# Substitutions in a minibinder against the sigma factor SigW

A glycine, the only residue without a side chain, lies among valines and arginines on a helical face of the ECF RNA polymerase sigma factor SigW from Desulfovibrionaceae. This face is the target of an 88-residue minibinder, which meets it mainly through its second helix.

Target sequence: MKEKREAEIVRNILLGEVRLYGDLVREYQGPVYNLMLRMTGDADVSADLAQDAFVRAYEKLETFNQRRRFFPWLYTLALNVARDWLRKEGRDRHVFVEDASVMVREQDRRDESRAMNDRLDGAKAFETVMALDPKYREALILRYRHDFTMQEIASTLGIGVSAVKMRLSRGLDMVRHRFDGGSNP

Starting binder sequence: PTEEELEAAIEEVEKKLLVVRRKIRKVERKIKRRERELGSDDDNDPIIKELKKELRVLTKEARKPNRKWVMLFTALQILKIKNRLANF

Structure prediction before any mutation:
């Protein structure tokens, strides 16, 4: 469904239908901007980096392996864009902000899918994820918000699949513990 | 720049792209018509070779406007997200 449609969209973009790239931008602008915001903590820098990521992805689109999903490829490229910027700023060892929960609450209030986040349990669980240590948080976001496979997460984050499984397992345990503790006095 | 300024700039680039796309489609139709006349996809046919050269030139002409479109459209979409968040 979506994967076959995206591969067809990419083929048509490469044949000259540039406006179809806009569909990919609309689909992934939010996740990419939010990634940049979690890495930089700065709305203006994040907007610049997100734009740069999409422009670079367009320029490299001929190298994209259409047998693979577009978003994991884009996400990896976006991470590299942000890491390059952080390296120039002398911050490459602490690439993610510690607590991203505020960013998610503000976006969820303004997101068109706000109705999907009205249920207290879902909104609280995701806010809890955003407050976790970055290595657990980023793995959980990729797995459960963006539906990356274990291999896609491993490739994107540059770690082994067993490390991915461990981060997800521990991350889920932390969420369950904090969610249950926060919900039931 | 404002969302309105970005929208106007996008429209101007789209007008240019429409012109180039029409030329590309015309060449593509000529290639298909020639292939039907030959009954095959003969890449060694002199007419198809010349038409494919023309197609490559037009595709190259579209590169800068395409990139500009991507840059402007992406800036607009991200500005919309930023403006939603800035009201906090």

Structures and outcomes alike are computed rather than measured, with each effect taken from a comparison of predicted interfaces. Every trial modifies the working design, the highest-ranking binder so far, and is judged against it.

## Trial 1: R21Q

Arg21, in the binder's first helix, forms a salt bridge with target Glu17. Replacing it with glutamine leaves the ranking about the same, and the substitution is not kept. Gln21 only grazes target Gly16 and Val18, while binder Leu17 gains contact with Val18. The salt bridge appears dispensable here.

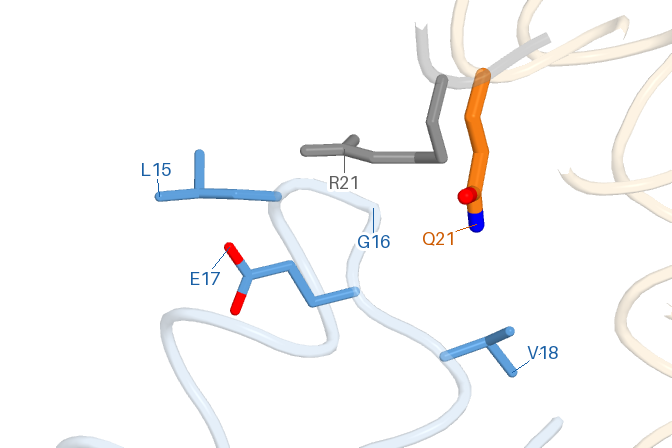
R21Q near target Gly16, Glu17 and Val18, with the old side chain gray, the new one orange and target residues blue. In every panel, a dashed line is a polar contact in that particular model; the text counts only contacts that most of the models share.

## Trial 2: I78W

Ile78, in the binder's second helix, rests against target Ala47, Ala50 and Gln51. The tryptophan variant ranks lower and is set aside. Trp78 reaches target Tyr33 and retains Ala47 but leaves Ala50 and Gln51, and contacts shift elsewhere along the helix. The rigid ring may be too bulky for this patch.

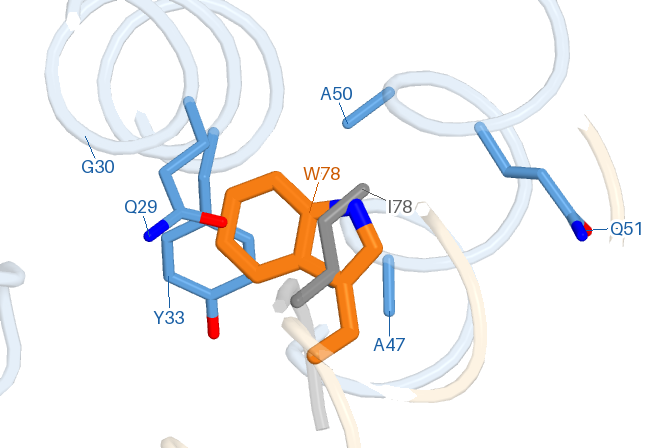
I78W beside target Tyr33, Ala47, Ala50 and Gln51.

## Trial 3: I78N

The same isoleucine, lying on target Ala47, Ala50 and Gln51, becomes a polar asparagine. The ranking hardly moves, so Ile78 stays. Asn78 still meets Ala47 and Gln51, which suggests that the position does not strictly require a hydrophobic residue.

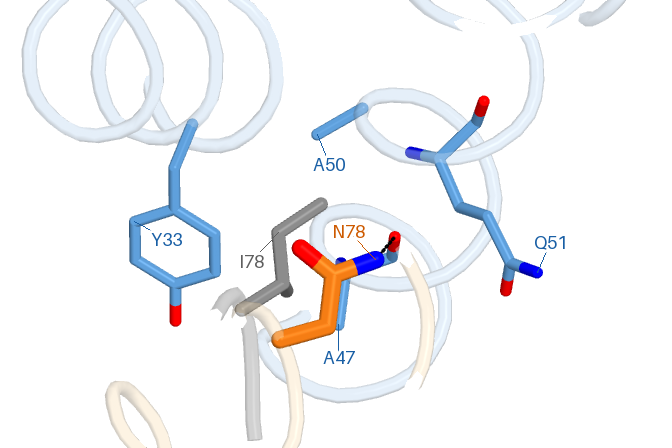
I78N with target Ala47, Ala50 and Gln51.

## Trial 4: N66F

Binder Asn66 sits in the second helix against target Val18 and Tyr58. Phenylalanine here is expected to hurt and is not adopted. The ring keeps both partners and adds target Ile13, Gly16, Glu17 and Tyr21, yet binder Ile78 loses target Gln51. Accommodating the ring may disturb the seating of the helix, outweighing the wider local contact.

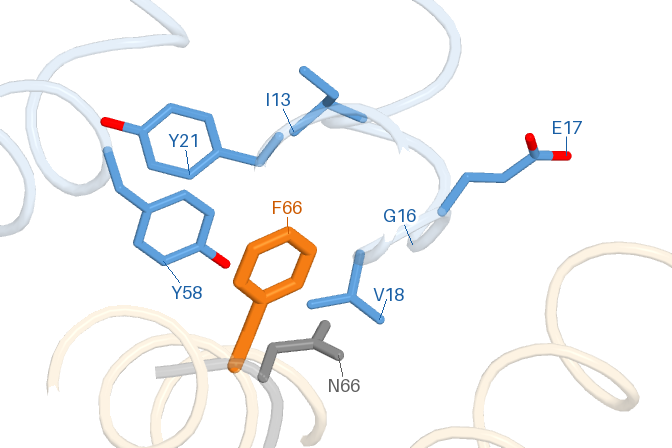
N66F among target Ile13, Val18, Tyr21 and Tyr58.

## Trial 5: Q77L

Gln77, in the binder's second helix, touches target Val25. With leucine the design ranks lower, and glutamine is retained. Leu77 contacts target Arg26 and Gln29 as well as Val25, so lost contact is not the explanation. A branched, nonpolar side chain may fit poorly beside these polar neighbors.

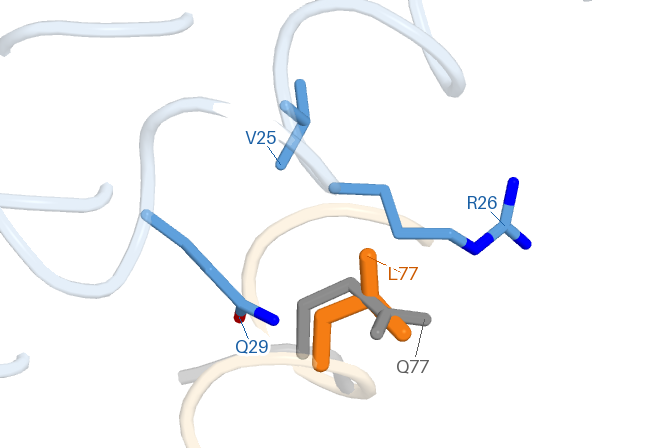
Q77L next to target Val25, Arg26 and Gln29.

## Trial 6: I78M

Methionine replaces binder Ile78 over target Ala47, Ala50 and Gln51. This variant ranks higher and becomes the working design. Met78 lies against the two alanines, and binder Thr74 gains contact with target Val25. A flexible, unbranched chain probably adapts to this surface more easily than isoleucine or tryptophan does.

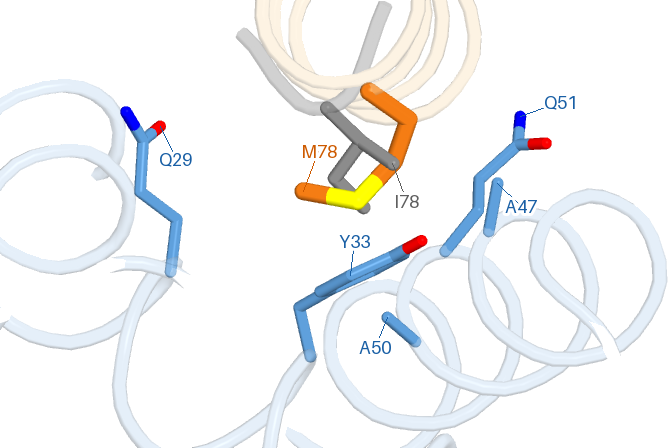
I78M alongside target Ala47, Ala50 and Gln51.

## Trial 7: E14A, R21L and M78L

In the binder's first helix, Glu14 touches target Arg19 and Arg21 touches target Glu17, while in the second Met78 covers target Ala47 and Ala50. Together the three substitutions are expected to hurt, and none is kept. Ala14 has no stable partner, Leu21 meets target Gly16, and Leu78 adds target Tyr33 and Gln51 to the alanines. Either the loss of complementary charges or the return of branching at position 78 could be responsible.

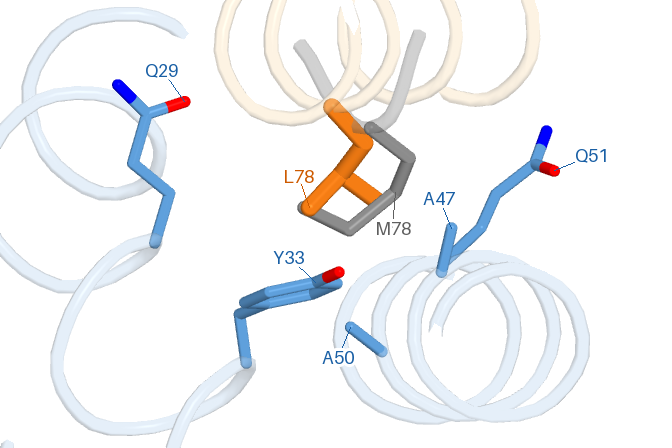
M78L near target Tyr33, Ala47, Ala50 and Gln51.

## Trial 8: T59L, R67H and F88Q

Arg67, in the binder's second helix, forms a salt bridge with target Glu59, whereas Thr59 in that helix and the terminal Phe88 make no lasting target contact. The combination ranks higher, and all three substitutions enter the working design.

Binder Leu59 now lies against target Leu15, His67 contacts and hydrogen-bonds to target Glu59, and Gln88 brushes target Ser101 and Val102. Binder Thr74 also gains a hydrogen bond to target Gln51. The hydrophobic pairing of leucines is a plausible contributor, but the trial does not separate the effects.

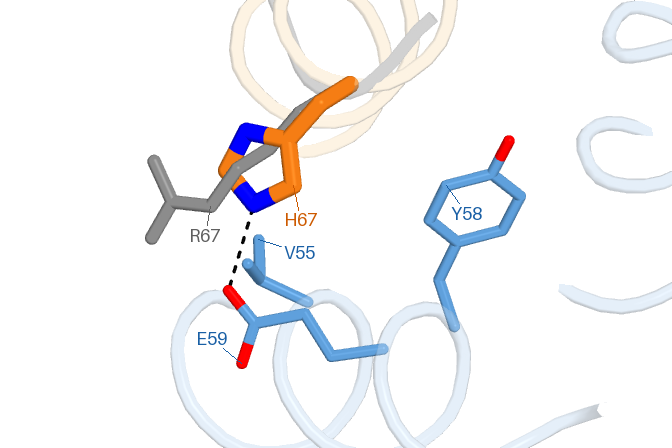
R67H with target Val55, Tyr58 and Glu59.

## Trial 9: L59Y, V70R and F73E

Along the binder's second helix, Leu59 meets target Leu15, Val70 sits among target Tyr21, Val55 and Tyr58, and Phe73 covers target Gly22, Val25 and Arg26. The triple variant ranks far lower and is discarded. It cannot be placed reliably on the target, so its contacts are unknown. Putting charges into the largely nonpolar center of the interface is a likely cause, although Tyr59 may contribute.

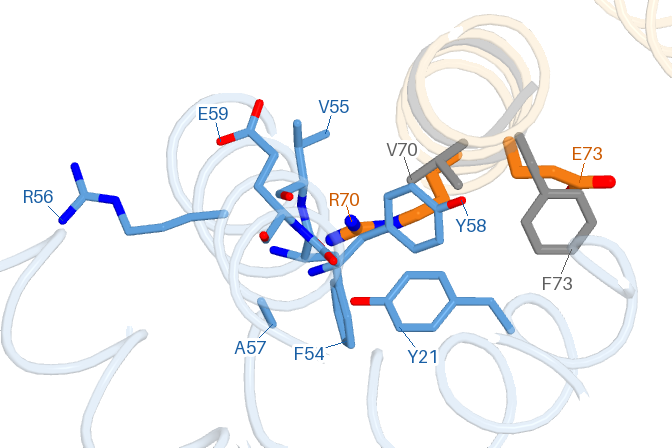
V70R and F73E, with the variant superimposed on the earlier design's pose, shown with target Tyr21, Phe54, Val55 and Tyr58.

## Trial 10: F73Y

This substitution adds a hydroxyl to binder Phe73, whose ring lies over target Gly22, Val25 and Arg26. The predicted effect is neutral, and phenylalanine remains. Tyr73 stays on Gly22 and Val25 and hydrogen-bonds to Arg26. Either ring seems able to occupy the room left by the glycine, with no evident benefit from the added bond.

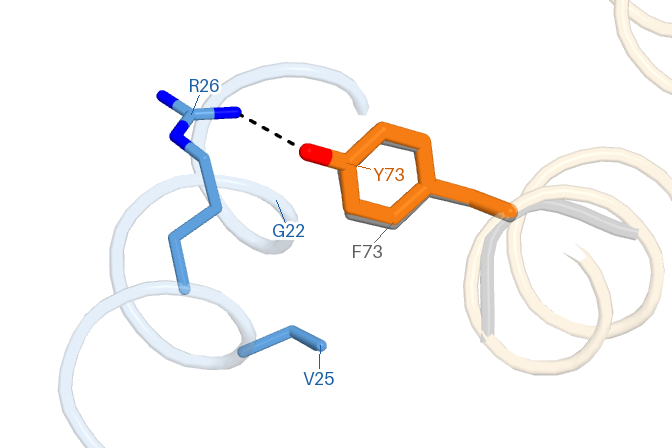
F73Y over target Gly22, Val25 and Arg26.

## Trial 11: L59F, M71F and M78R

Binder Leu59 touches target Leu15, and Met78 meets target Ala47, Ala50 and Gln51. Between them in the helix, Met71 contacts target Val55 and makes a backbone hydrogen bond to Gln51. The variant ranks about level with the working design, which is unchanged.

Phe59 only skims Leu15, and Phe71 keeps the hydrogen bond but loses Val55. Binder Arg78 and Lys82 form salt bridges with target Asp48, while binder Val70, Gln77 and Ile81 lose some packing. Electrostatic gains may offset these losses.

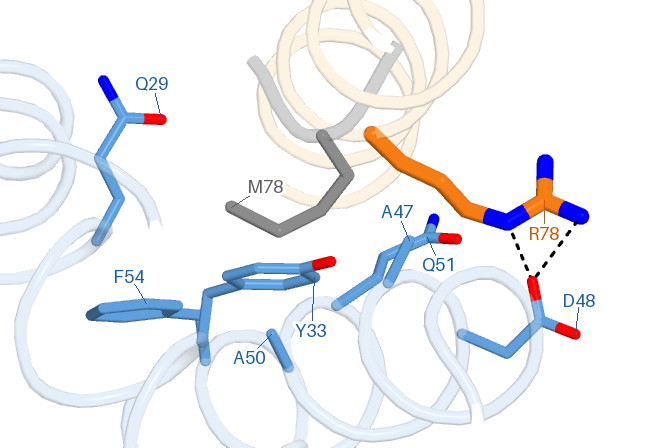
M78R beside target Ala47, Asp48 and Gln51.

## Trial 12: W69D

Trp69, in the binder's second helix, spans target Val18, Arg19 and Gly22. Aspartate is expected to hurt severely, so tryptophan stays. Asp69 has no persistent target contact. Binder Leu59 also parts from target Leu15, Val70 from target Val55, and Thr74 loses its hydrogen bond to target Gln51. The broad ring therefore appears to anchor the helix well beyond its own contacts.

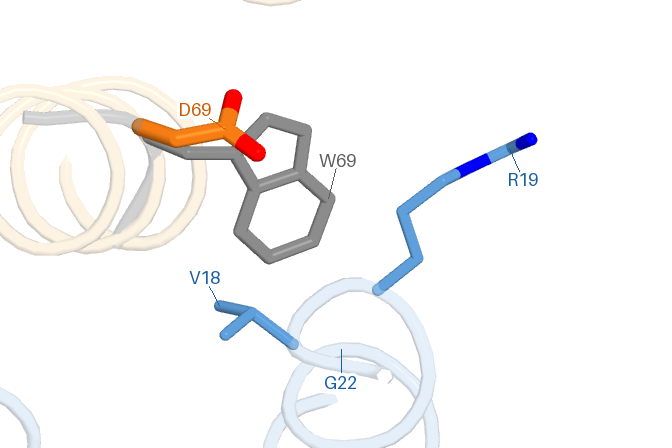
W69D with target Val18, Arg19 and Gly22.

## Trial 13: R25I, F73Y and Q77M

Arg25, in the binder's first helix, is in marginal contact with target Glu17. Binder Phe73 covers target Gly22, Val25 and Arg26, and Gln77 touches the same valine. The substitutions make little difference to the ranking and are not carried forward.

Ile25 has no stable partner, Tyr73 again hydrogen-bonds to Arg26, and Met77 retains target Val25. Tolerance of methionine hints that shape, more than polarity, counts against leucine at position 77, though the other substitutions could mask a cost.

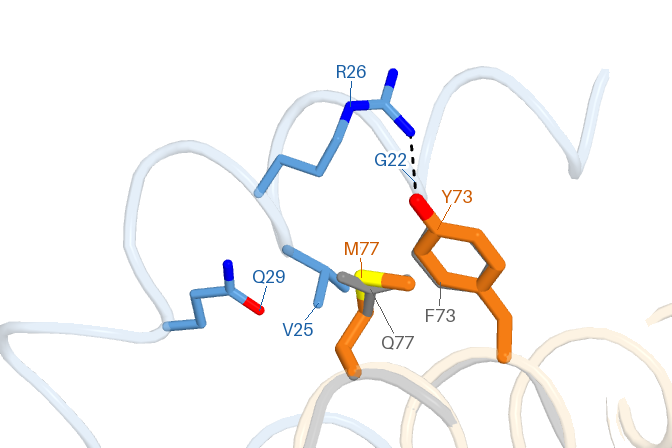
F73Y and Q77M near target Gly22, Val25, Arg26 and Gln29.

## Trial 14: E28L

Glu28, in the binder's first helix, just reaches target Leu15. Leucine is expected to help and joins the working design. Leu28 settles against Leu15, which binder Leu59 also contacts. Exchanging a carboxylate for a nonpolar side chain probably shields this target leucine from water more fully.

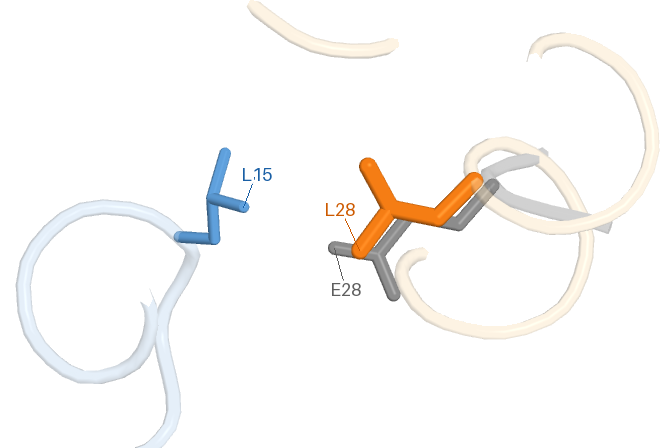
E28L next to target Leu15.

## Trial 15: L55K

Binder Leu55, in the second helix, makes only glancing contact with target Leu15. Lysine ranks neither clearly higher nor lower and is not adopted. Lys55 is similarly peripheral, which may explain why its charge is tolerated. A close approach between binder Arg21 and the like-charged target Arg19 disappears without evident benefit.

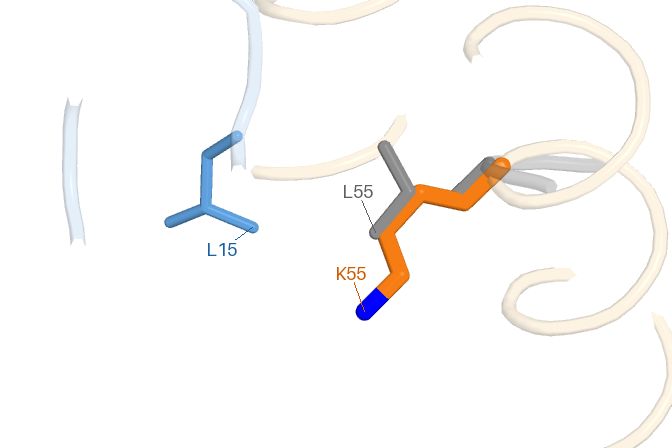
L55K near target Leu15.

## Trial 16: L28Y, L59Y and I81N

Binder Leu28 and Leu59 both rest on target Leu15, and Ile81, late in the second helix, contacts target Gln29, Tyr33 and Val104. With all three replaced the variant ranks far lower, and the working design stands.

Tyr28 scarcely meets Leu15, whereas Tyr59 contacts it and hydrogen-bonds to its backbone. Asn81 hydrogen-bonds to Gln29 but leaves Tyr33 and Val104. Binder Arg25 also loses a salt bridge to target Glu17, and Thr74 its hydrogen bond to target Gln51. Poorer nonpolar packing at both ends of the interface is a likely cause, but no substitution is isolated.

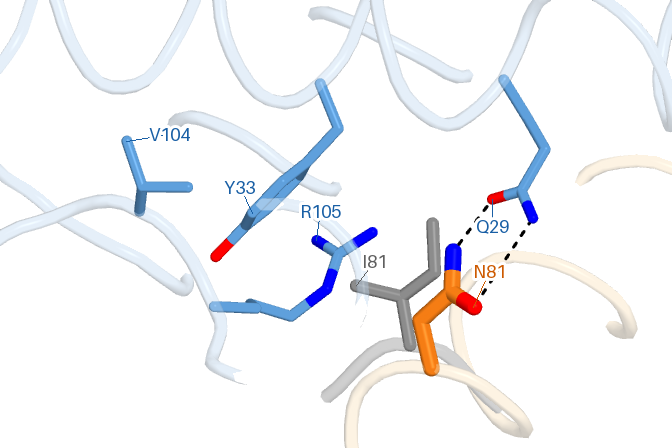
I81N among target Gln29, Tyr33 and Val104.

## The design with E28L, T59L, R67H, I78M and F88Q

The design from trial 14 is the best of the series. It ranks far higher than the starting binder, and its interface is predicted with confidence.

Final binder sequence: PTEEELEAAIEEVEKKLLVVRRKIRKVLRKIKRRERELGSDDDNDPIIKELKKELRVLLKEARKPNHKWVMLFTALQMLKIKNRLANQ

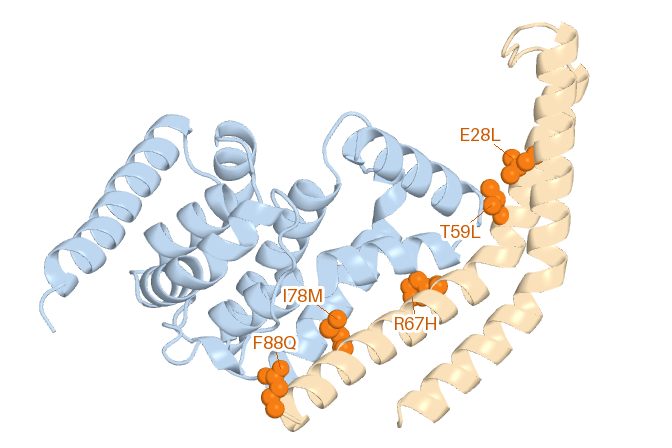
The whole final complex, with the target pale blue, the binder pale orange and side chains that differ from the start as orange spheres.

## What the predictions favor against SigW

The predictions favor a helix with a nonpolar center. Binder Trp69 and an aromatic residue at position 73, phenylalanine or tyrosine, cover the surface around target Gly22, while Val70 fits among target Tyr21, Val55 and Tyr58. The evidence is most direct for Trp69, as the charged replacements at positions 70 and 73 occur only in combination.

At one end, binder leucines at positions 28 and 59 suit target Leu15, although only Leu28 is tested alone. Toward the other, methionine is the favored single substitution at binder position 78, and Ile81 supplies nonpolar contact with target Tyr33. The best design also retains polar links from binder His67, Thr74 and Lys82 to target Glu59, Gln51 and Asp44, respectively.

The predictions disfavor charge in the nonpolar center, phenylalanine at binder position 66, leucine at 77, tryptophan at 78, and tyrosines at 28 and 59 combined with asparagine at 81. Side chains that match the local shape and polarity appear to count for more than added contacts or hydrogen bonds alone.